The starting design was a 64-residue minibinder that laid two helices against a glyoxalase/bleomycin resistance protein/dioxygenase superfamily protein from Pseudomonadota. All structures and binding changes described here were predictions of a computational model, not observations.

Target sequence: MAETTGLNHLGLAVRDLAQTTAFFTDALGFDEIGRDETYPRTTVTDGTVRLTLWQTDAGAAAFDRRANIGLHHLALTVPSEAALMAIAQKLSATPGVRIAFMPEPMGAGPRKHMMLHEPGGIRIELVWPGA

Starting design: SEEQLAAIRDQEEKIAQNQRFYAYVQELARESGDPDLAAVAEEIRKTLERMGALLERMRREAAQ

Folding the sequences together gives this model.
Amino acid sequence: MAETTGLNHLGLAVRDLAQTTAFFTDALGFDEIGRDETYPRTTVTDGTVRLTLWQTDAGAAAFDRRANIGLHHLALTVPSEAALMAIAQKLSATPGVRIAFMPEPMGAGPRKHMMLHEPGGIRIELVWPGA
Amino acid sequence: SEEQLAAIRDQEEKIAQNQRFYAYVQELARESGDPDLAAVAEEIRKTLERMGALLERMRREAAQ
Repeated sequence: MAETTGLNHLGLAVRDLAQTTAFFTDALGFDEIGRDETYPRTTVTDGTVRLTLWQTDAGAAAFDRRANIGLHHLALTVPSEAALMAIAQKLSATPGVRIAFMPEPMGAGPRKHMMLHEPGGIRIELVWPGA
Repeated sequence: SEEQLAAIRDQEEKIAQNQRFYAYVQELARESGDPDLAAVAEEIRKTLERMGALLERMRREAAQ
């Protein structure tokens, strides 16, 4: 039996706190539920996943899933096929977002997914689990 | 400039990506009859129209 029962939250180091916070709130519809002006840091949630976003020092290296130890990507669940297609459309029109690939079947099963980099460069996967 | 040409190529790639996405969602909407998917297809069409207008402006500016 595992000693933990789930992800409490995920802390992300971000290059531009306001920019990445706005991505989660404005593009993905997260709610901002906390803020610390001194670090600085914000906390955002979709009601299930809680993220803490932490401003890096100036000159921080860019996100690079292949060169830097740490995050490869973050995967978030979306509630329906239409929701996945709708958010992909919205992200196509969102400045600074780079879509790595549009929604497509995930393997042989019913799942579908897409992959993007938010304006700060962090790689995010959106998954509809097929049901 | 090199910067202008790179931006034009990037915009062209985004348009191509969205054209394929449009076709995919149109087919899904046709197969399912789902009005939510049809609405998404219409929004993609509008996005493509805006992307095309921007590309045209970028090309005009690069030619000056």

On binder helix 1, F21 sat against target M85, A88, Q89, M102 and P103, with V25 also on M85. Binder Q17 lay along target I99 and M102 and hydrogen-bonded to the I99 backbone, while binder N18 and Y24 bonded to target S92 and K112, respectively. From helix 2, L37 and V40 covered the target helix around A82, M85 and A86. Binder E43, I44 and T47 gathered around target Q89, with T47 hydrogen-bonding to it. This design served as the first parent sequence.

Trial 1. Carrying Q17→K/L28→F, the predicted complex appeared far less stable than that of the parent sequence. The swaps replaced the amide that bonded to the target I99 backbone and enlarged a leucine that grazed target E81, M85 and K112. The variant could not be placed reliably, so neither swap could be singled out.

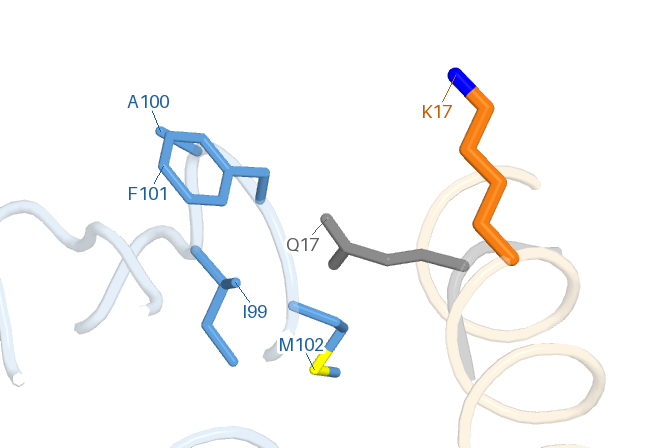
Q17→K laid onto the parent's pose near target I99 and M102, with the old side chain gray, the new one orange and target residues blue. The close-ups each come from a single predicted structure, whose polar contacts are dashed; the text counts only contacts that most of the models share.

Trial 2. Against the parent sequence, the Q17→H/D36→M variant lost heavily on predicted affinity. H17 kept no consistent contact with the target, while M36 only brushed target A82, as the aspartate had. The lost contacts made position 17 the likelier cause, though it was not tested alone.

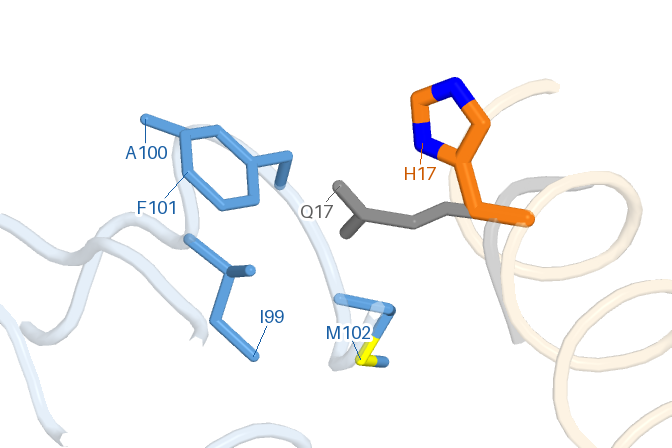
Q17→H beside target I99, A100, F101 and M102.

Trial 3. The N18→L/E31→R variant was a stronger predicted binder than the parent sequence. L18 traded a hydrogen bond to target S92 for nonpolar contact with it, and binder L37 reached target E81. Binder Q17 let go of target I99, and binder F21 of target Q89. Position 31 made no lasting contact before or after, so the leucine was the more obvious explanation, although the charge reversal could have contributed. Both swaps entered the parent sequence.

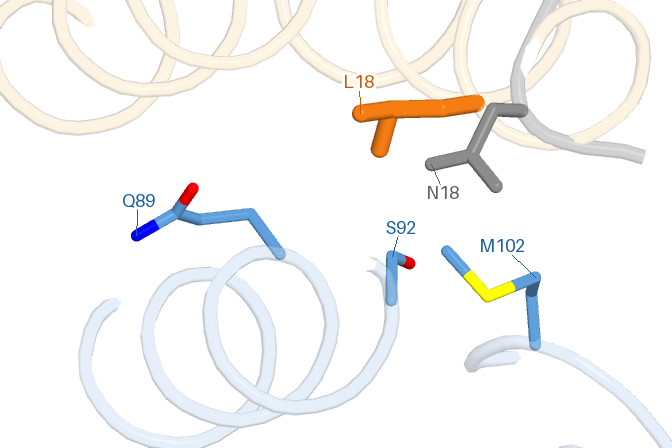
N18→L with target Q89, S92 and M102.

Trial 4. For this binder, L28→I/E43→R was binding-neutral in the model. I28 settled onto target M85 and R43 onto target Q89, where their predecessors had made only glancing contact. Binder Q17 regained its hold on target I99, and binder L37 met target M85. The added contacts brought no evident gain, and the parent sequence was kept.

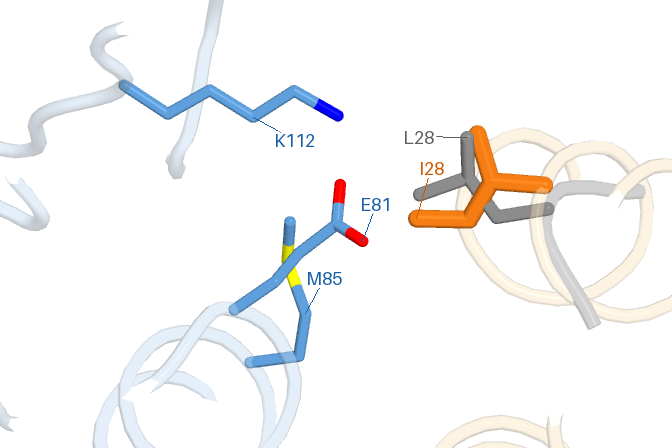
L28→I with target E81, M85 and K112.

Trial 5. Next came F21→V/E43→Y, which badly hurt predicted binding. No dependable pose emerged. The binder's F21 ring had spanned target M85, A88, M102 and P103, and a short, branched valine probably could not cover that patch. A contribution from the bulky tyrosine, at a position that had skimmed target Q89, could not be excluded.

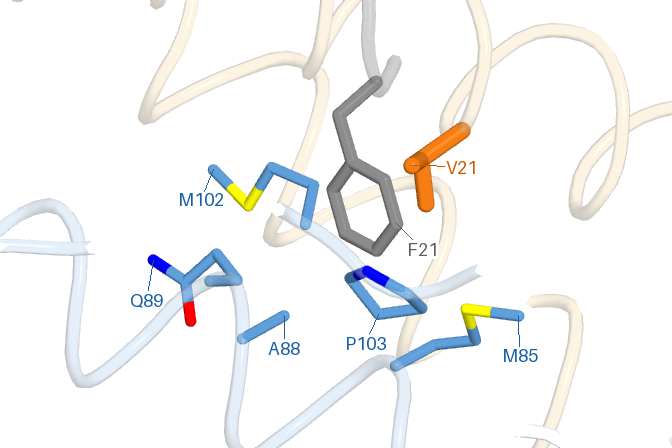
F21→V with target M85, A88, Q89, M102 and P103.

Trial 6. Computationally, the binder carrying F21→R/L28→A bound very unfavorably compared with the parent sequence. Its position on the target was again uncertain. Arginine would have brought a charge to the largely nonpolar patch under binder F21, and alanine would have removed the light contact of binder L28 near target M85. Either could have mattered.

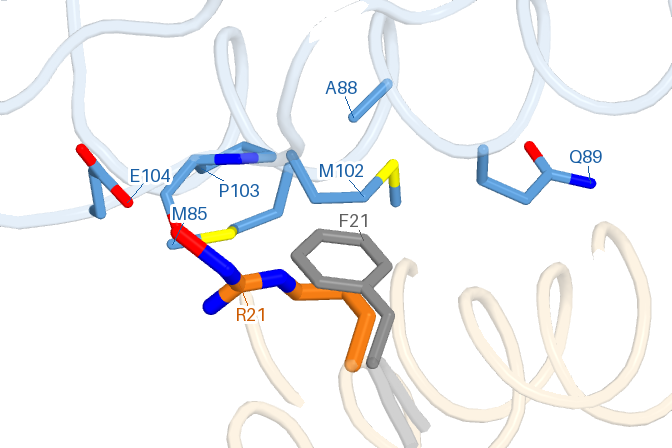
F21→R among target M85, A88, Q89, M102, P103 and E104.

Trial 7. Carrying K14→R/E43→Q, the modelled complex appeared more stable than that of the parent sequence. Binder K14 had only skirted target S92 and V97, but R14 hydrogen-bonded to the backbone of target S92, T94 and V97. A guanidinium group can donate to several carbonyls at once, which plausibly suited this spot where the target helix gives way to a loop. Q43 lightly touched target A86 and Q89, and binder M51 gained contact with target A93. The swaps were not separated, and both joined the parent sequence.

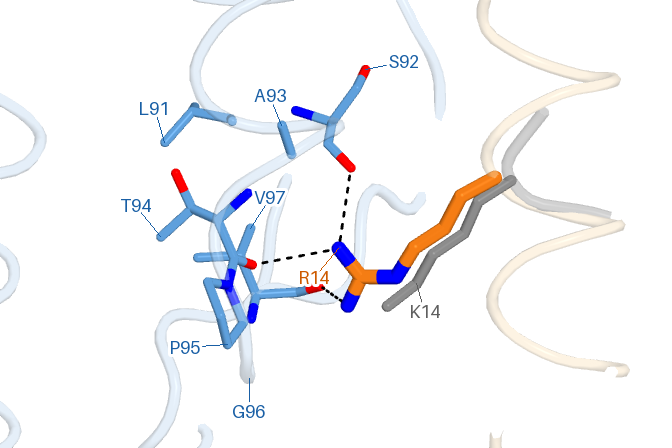
K14→R beside the target stretch from L91 to V97.

Trial 8. Against the updated parent sequence, the L28→I/T47→Q variant lost on predicted affinity. I28 again rested on target M85, but Q47 gave up the threonine's hydrogen bond to target Q89. Binder R14 also lost its bonds to target S92 and T94, and binder L18 came off Q89. Since L28→I had been tolerated in trial 4, albeit with another partner, suspicion fell on position 47.

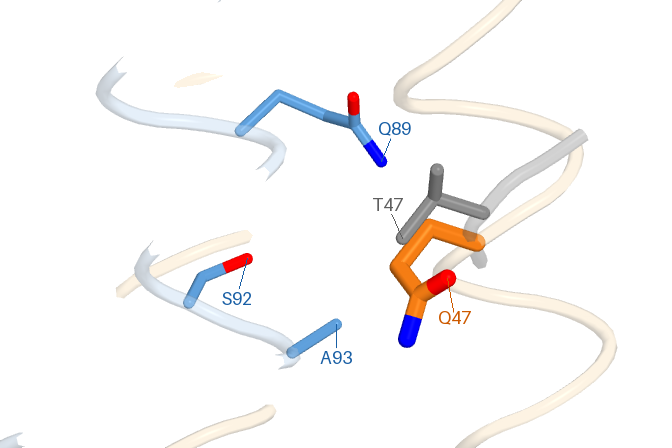
T47→Q with target Q89, S92 and A93.

Trial 9. The Q17→W/V40→W variant was a far weaker predicted binder than the parent sequence. No trustworthy pose was found. Binder Q17 had lain against target M102, and binder V40 against target A82, M85 and A86. Tryptophan may have been too large at either site, particularly where the valine sat close to the target helix.

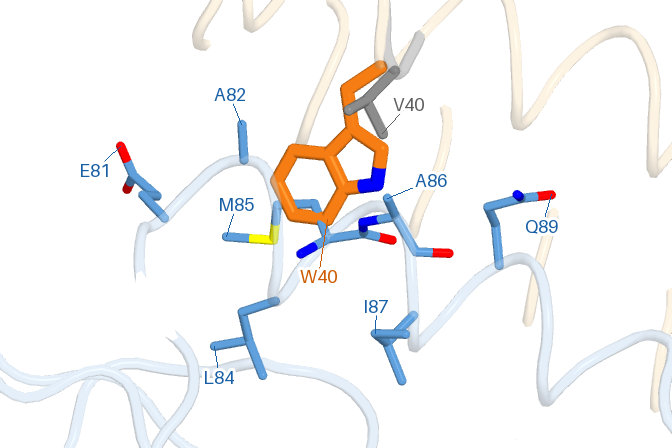
V40→W laid onto the parent's pose, facing target E81, A82, M85, A86 and Q89.

Trial 10. For this binder, L18→I/F21→W severely hindered predicted binding. W21 covered the same target patch as phenylalanine and added Q89, but I18 left Q89 and scarcely reached target S92. Binder R14 lost its bonds to target T94 and V97, and binder V40 slipped off target A82. The larger ring or the β-branched isoleucine may have shifted the binder's seating.

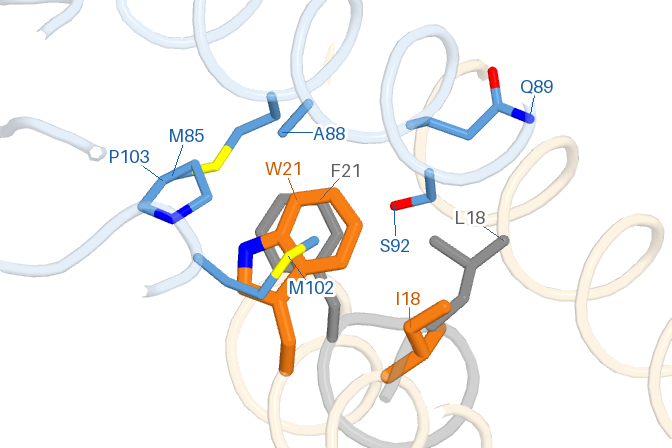
F21→W and L18→I with target M85, A88, Q89, S92, M102 and P103.

Trial 11. Then came Q17→H/L28→F, which sharply hurt modelled binding. H17 lost the glutamine's contact with target M102 and, as in trial 2, found no replacement. F28 leaned on target E81, while binder V25 came off target M85 and binder L37 off E81. The ring may have displaced its neighbors, but both swaps had appeared in earlier losing pairs and the blame could not be divided.

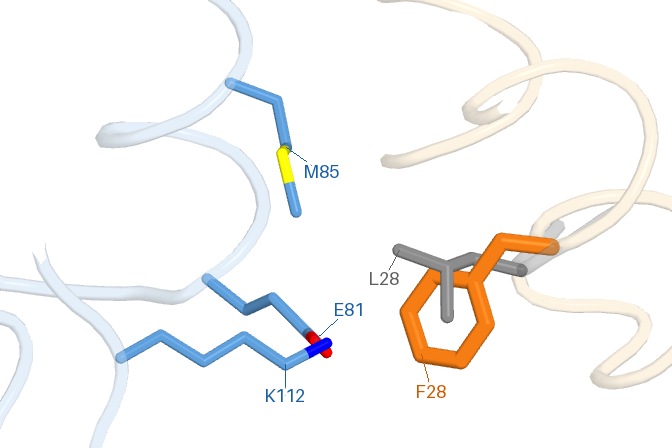
L28→F with target E81, M85 and K112.

Trial 12. Computationally, the binder carrying Q17→R/F21→L bound comparably to the parent sequence. L21 kept only target P103 from the phenylalanine's patch. R17 moved from target M102 to I99 and hydrogen-bonded to the backbone of I99 and A100. Those bonds may have offset the smaller nonpolar footprint, though neither swap was tried alone. The parent sequence stayed unchanged.

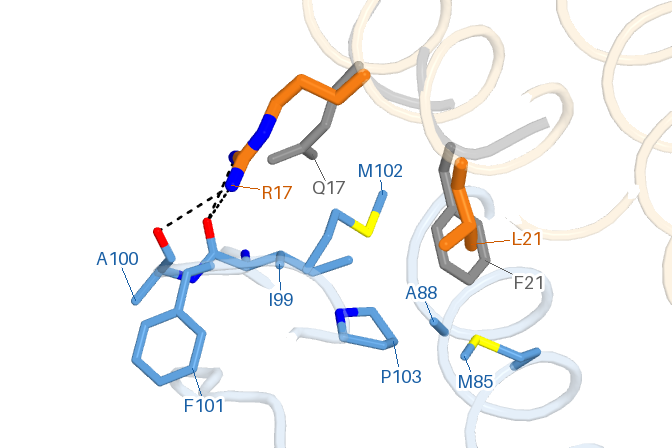
F21→L and Q17→R with target M85, A88 and I99 through P103.

Trial 13. Carrying Q17→S/I44→H, the predicted complex appeared much less stable than that of the parent sequence. The short S17 hardly reached target M102, while H44 lay against target Q89 as isoleucine had. Lost reach at 17 or a more polar side chain at 44 might have been costly, but the modest contact changes did not explain so large a drop.

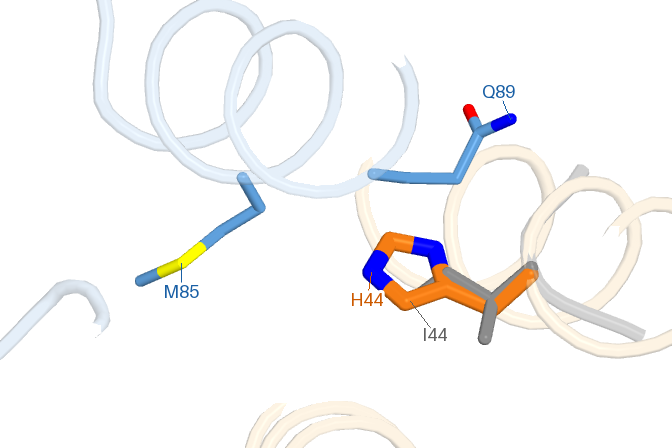
I44→H with target M85 and Q89.

Trial 14. Against the parent sequence, the L18→I/I44→V variant lost by a wide margin on computed affinity. V44 stayed on target Q89, but I18 left target Q89 and S92 for M102. Binder R14 lost its bonds to target T94 and V97, and fresh contacts from binder L28 and L37 to target M85 did not compensate. The same R14 bonds had gone in trial 10, suggesting that isoleucine at 18 disturbed this end of the interface.

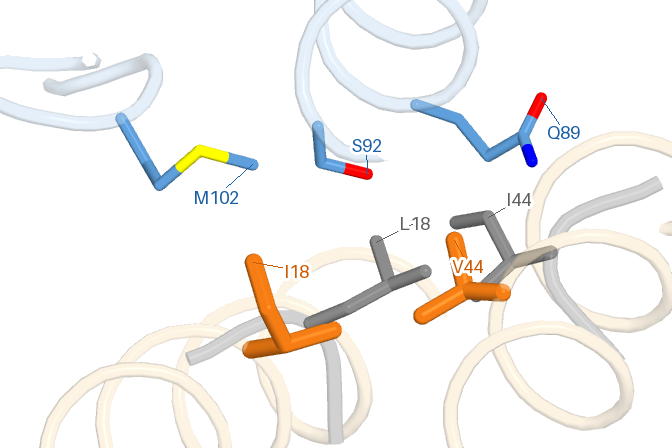
L18→I and I44→V with target Q89, S92 and M102.

Trial 15. The R14→V/L37→H variant was a much weaker predicted binder than the parent sequence. Valine has no side-chain donor, so the bonds to the target S92, T94 and V97 backbone vanished. H37 hydrogen-bonded to target E81 and exchanged contact with A82 for M85, and binder Q17 bonded to target I99 again. Read alongside trial 7, this pointed to the arginine's importance, although the histidine may also have hurt.

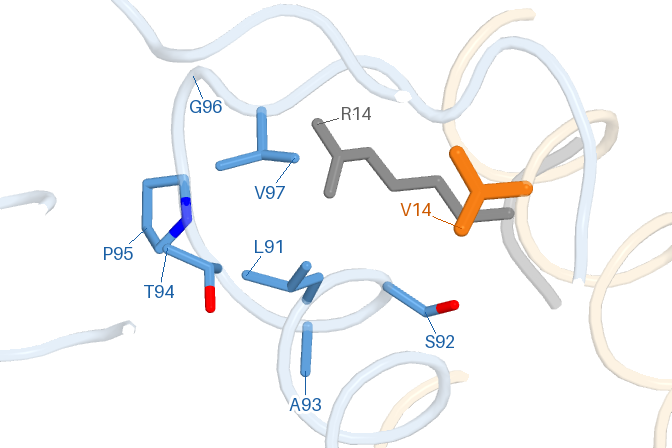
R14→V beside target L91 through V97.

Trial 16. For this binder, Q17→E/F21→Y strongly hindered predicted binding. E17 remained on target M102, and Y21 kept the phenylalanine's contacts while adding a hydrogen bond to the target M85 backbone. However, binder Y24 lost its bond to target K112, and binder V25 left M85. Accommodating the hydroxyl may have moved helix 1, or the new carboxylate may have been ill-suited to a nonpolar neighbor.

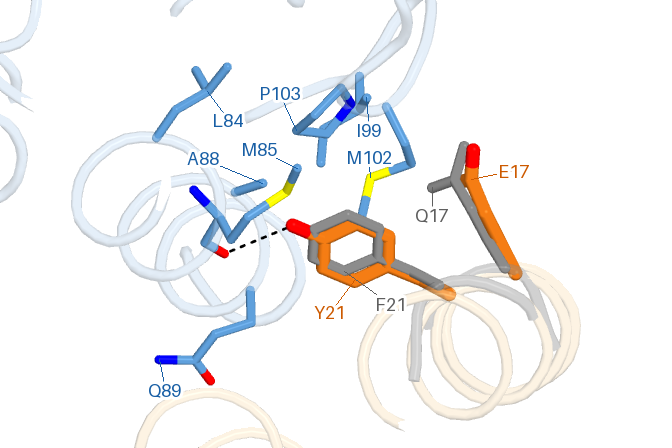
F21→Y and Q17→E with target M85, A88, Q89, I99, M102 and P103.

The best design overall came from trial 7 and carried K14→R/N18→L/E31→R/E43→Q. It was predicted to bind far better than the starting design, with a confidently modelled interface.

Final design: SEEQLAAIRDQEERIAQLQRFYAYVQELARRSGDPDLAAVAEQIRKTLERMGALLERMRREAAQ

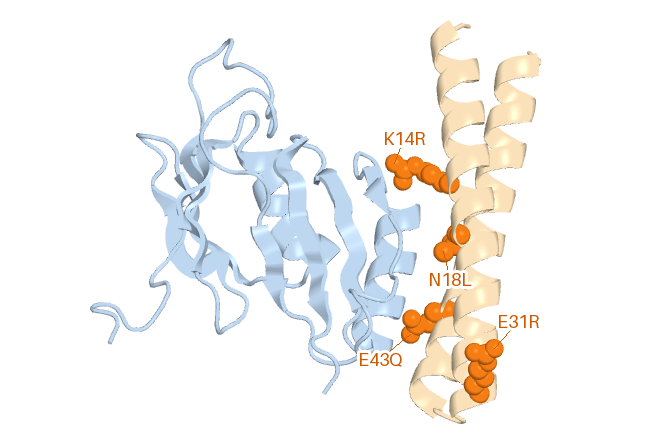
The whole final complex, with the target pale blue, the binder pale orange and the side chains that differ from the start as orange spheres.

Because every trial paired two swaps, the preferences at single positions remained inferences. The predictions favored a binder that covered the nonpolar patch of target M85, A88, M102 and P103 with phenylalanine at 21, and bonded to the backbone of target S92, T94 and V97 with arginine at 14. Between them, they favored leucine at 18 against target Q89 and S92. Binder V25, L37, V40, I44 and M51 supplied aliphatic contact along the target helix, while binder Y24 and T47 provided hydrogen bonds to target K112 and Q89. Position 17 appeared to suit a long hydrogen-bond donor, either glutamine or, in combination with leucine at 21, arginine.

The predictions disfavored variants with isoleucine at 18, valine at 14, glutamine at 47, or rings at 17, 28, 37, 40 and 44. The same held for valine, arginine, tryptophan or tyrosine at 21. Extra contacts alone were a poor guide, as they often came with losses elsewhere, especially among the backbone bonds made by binder R14.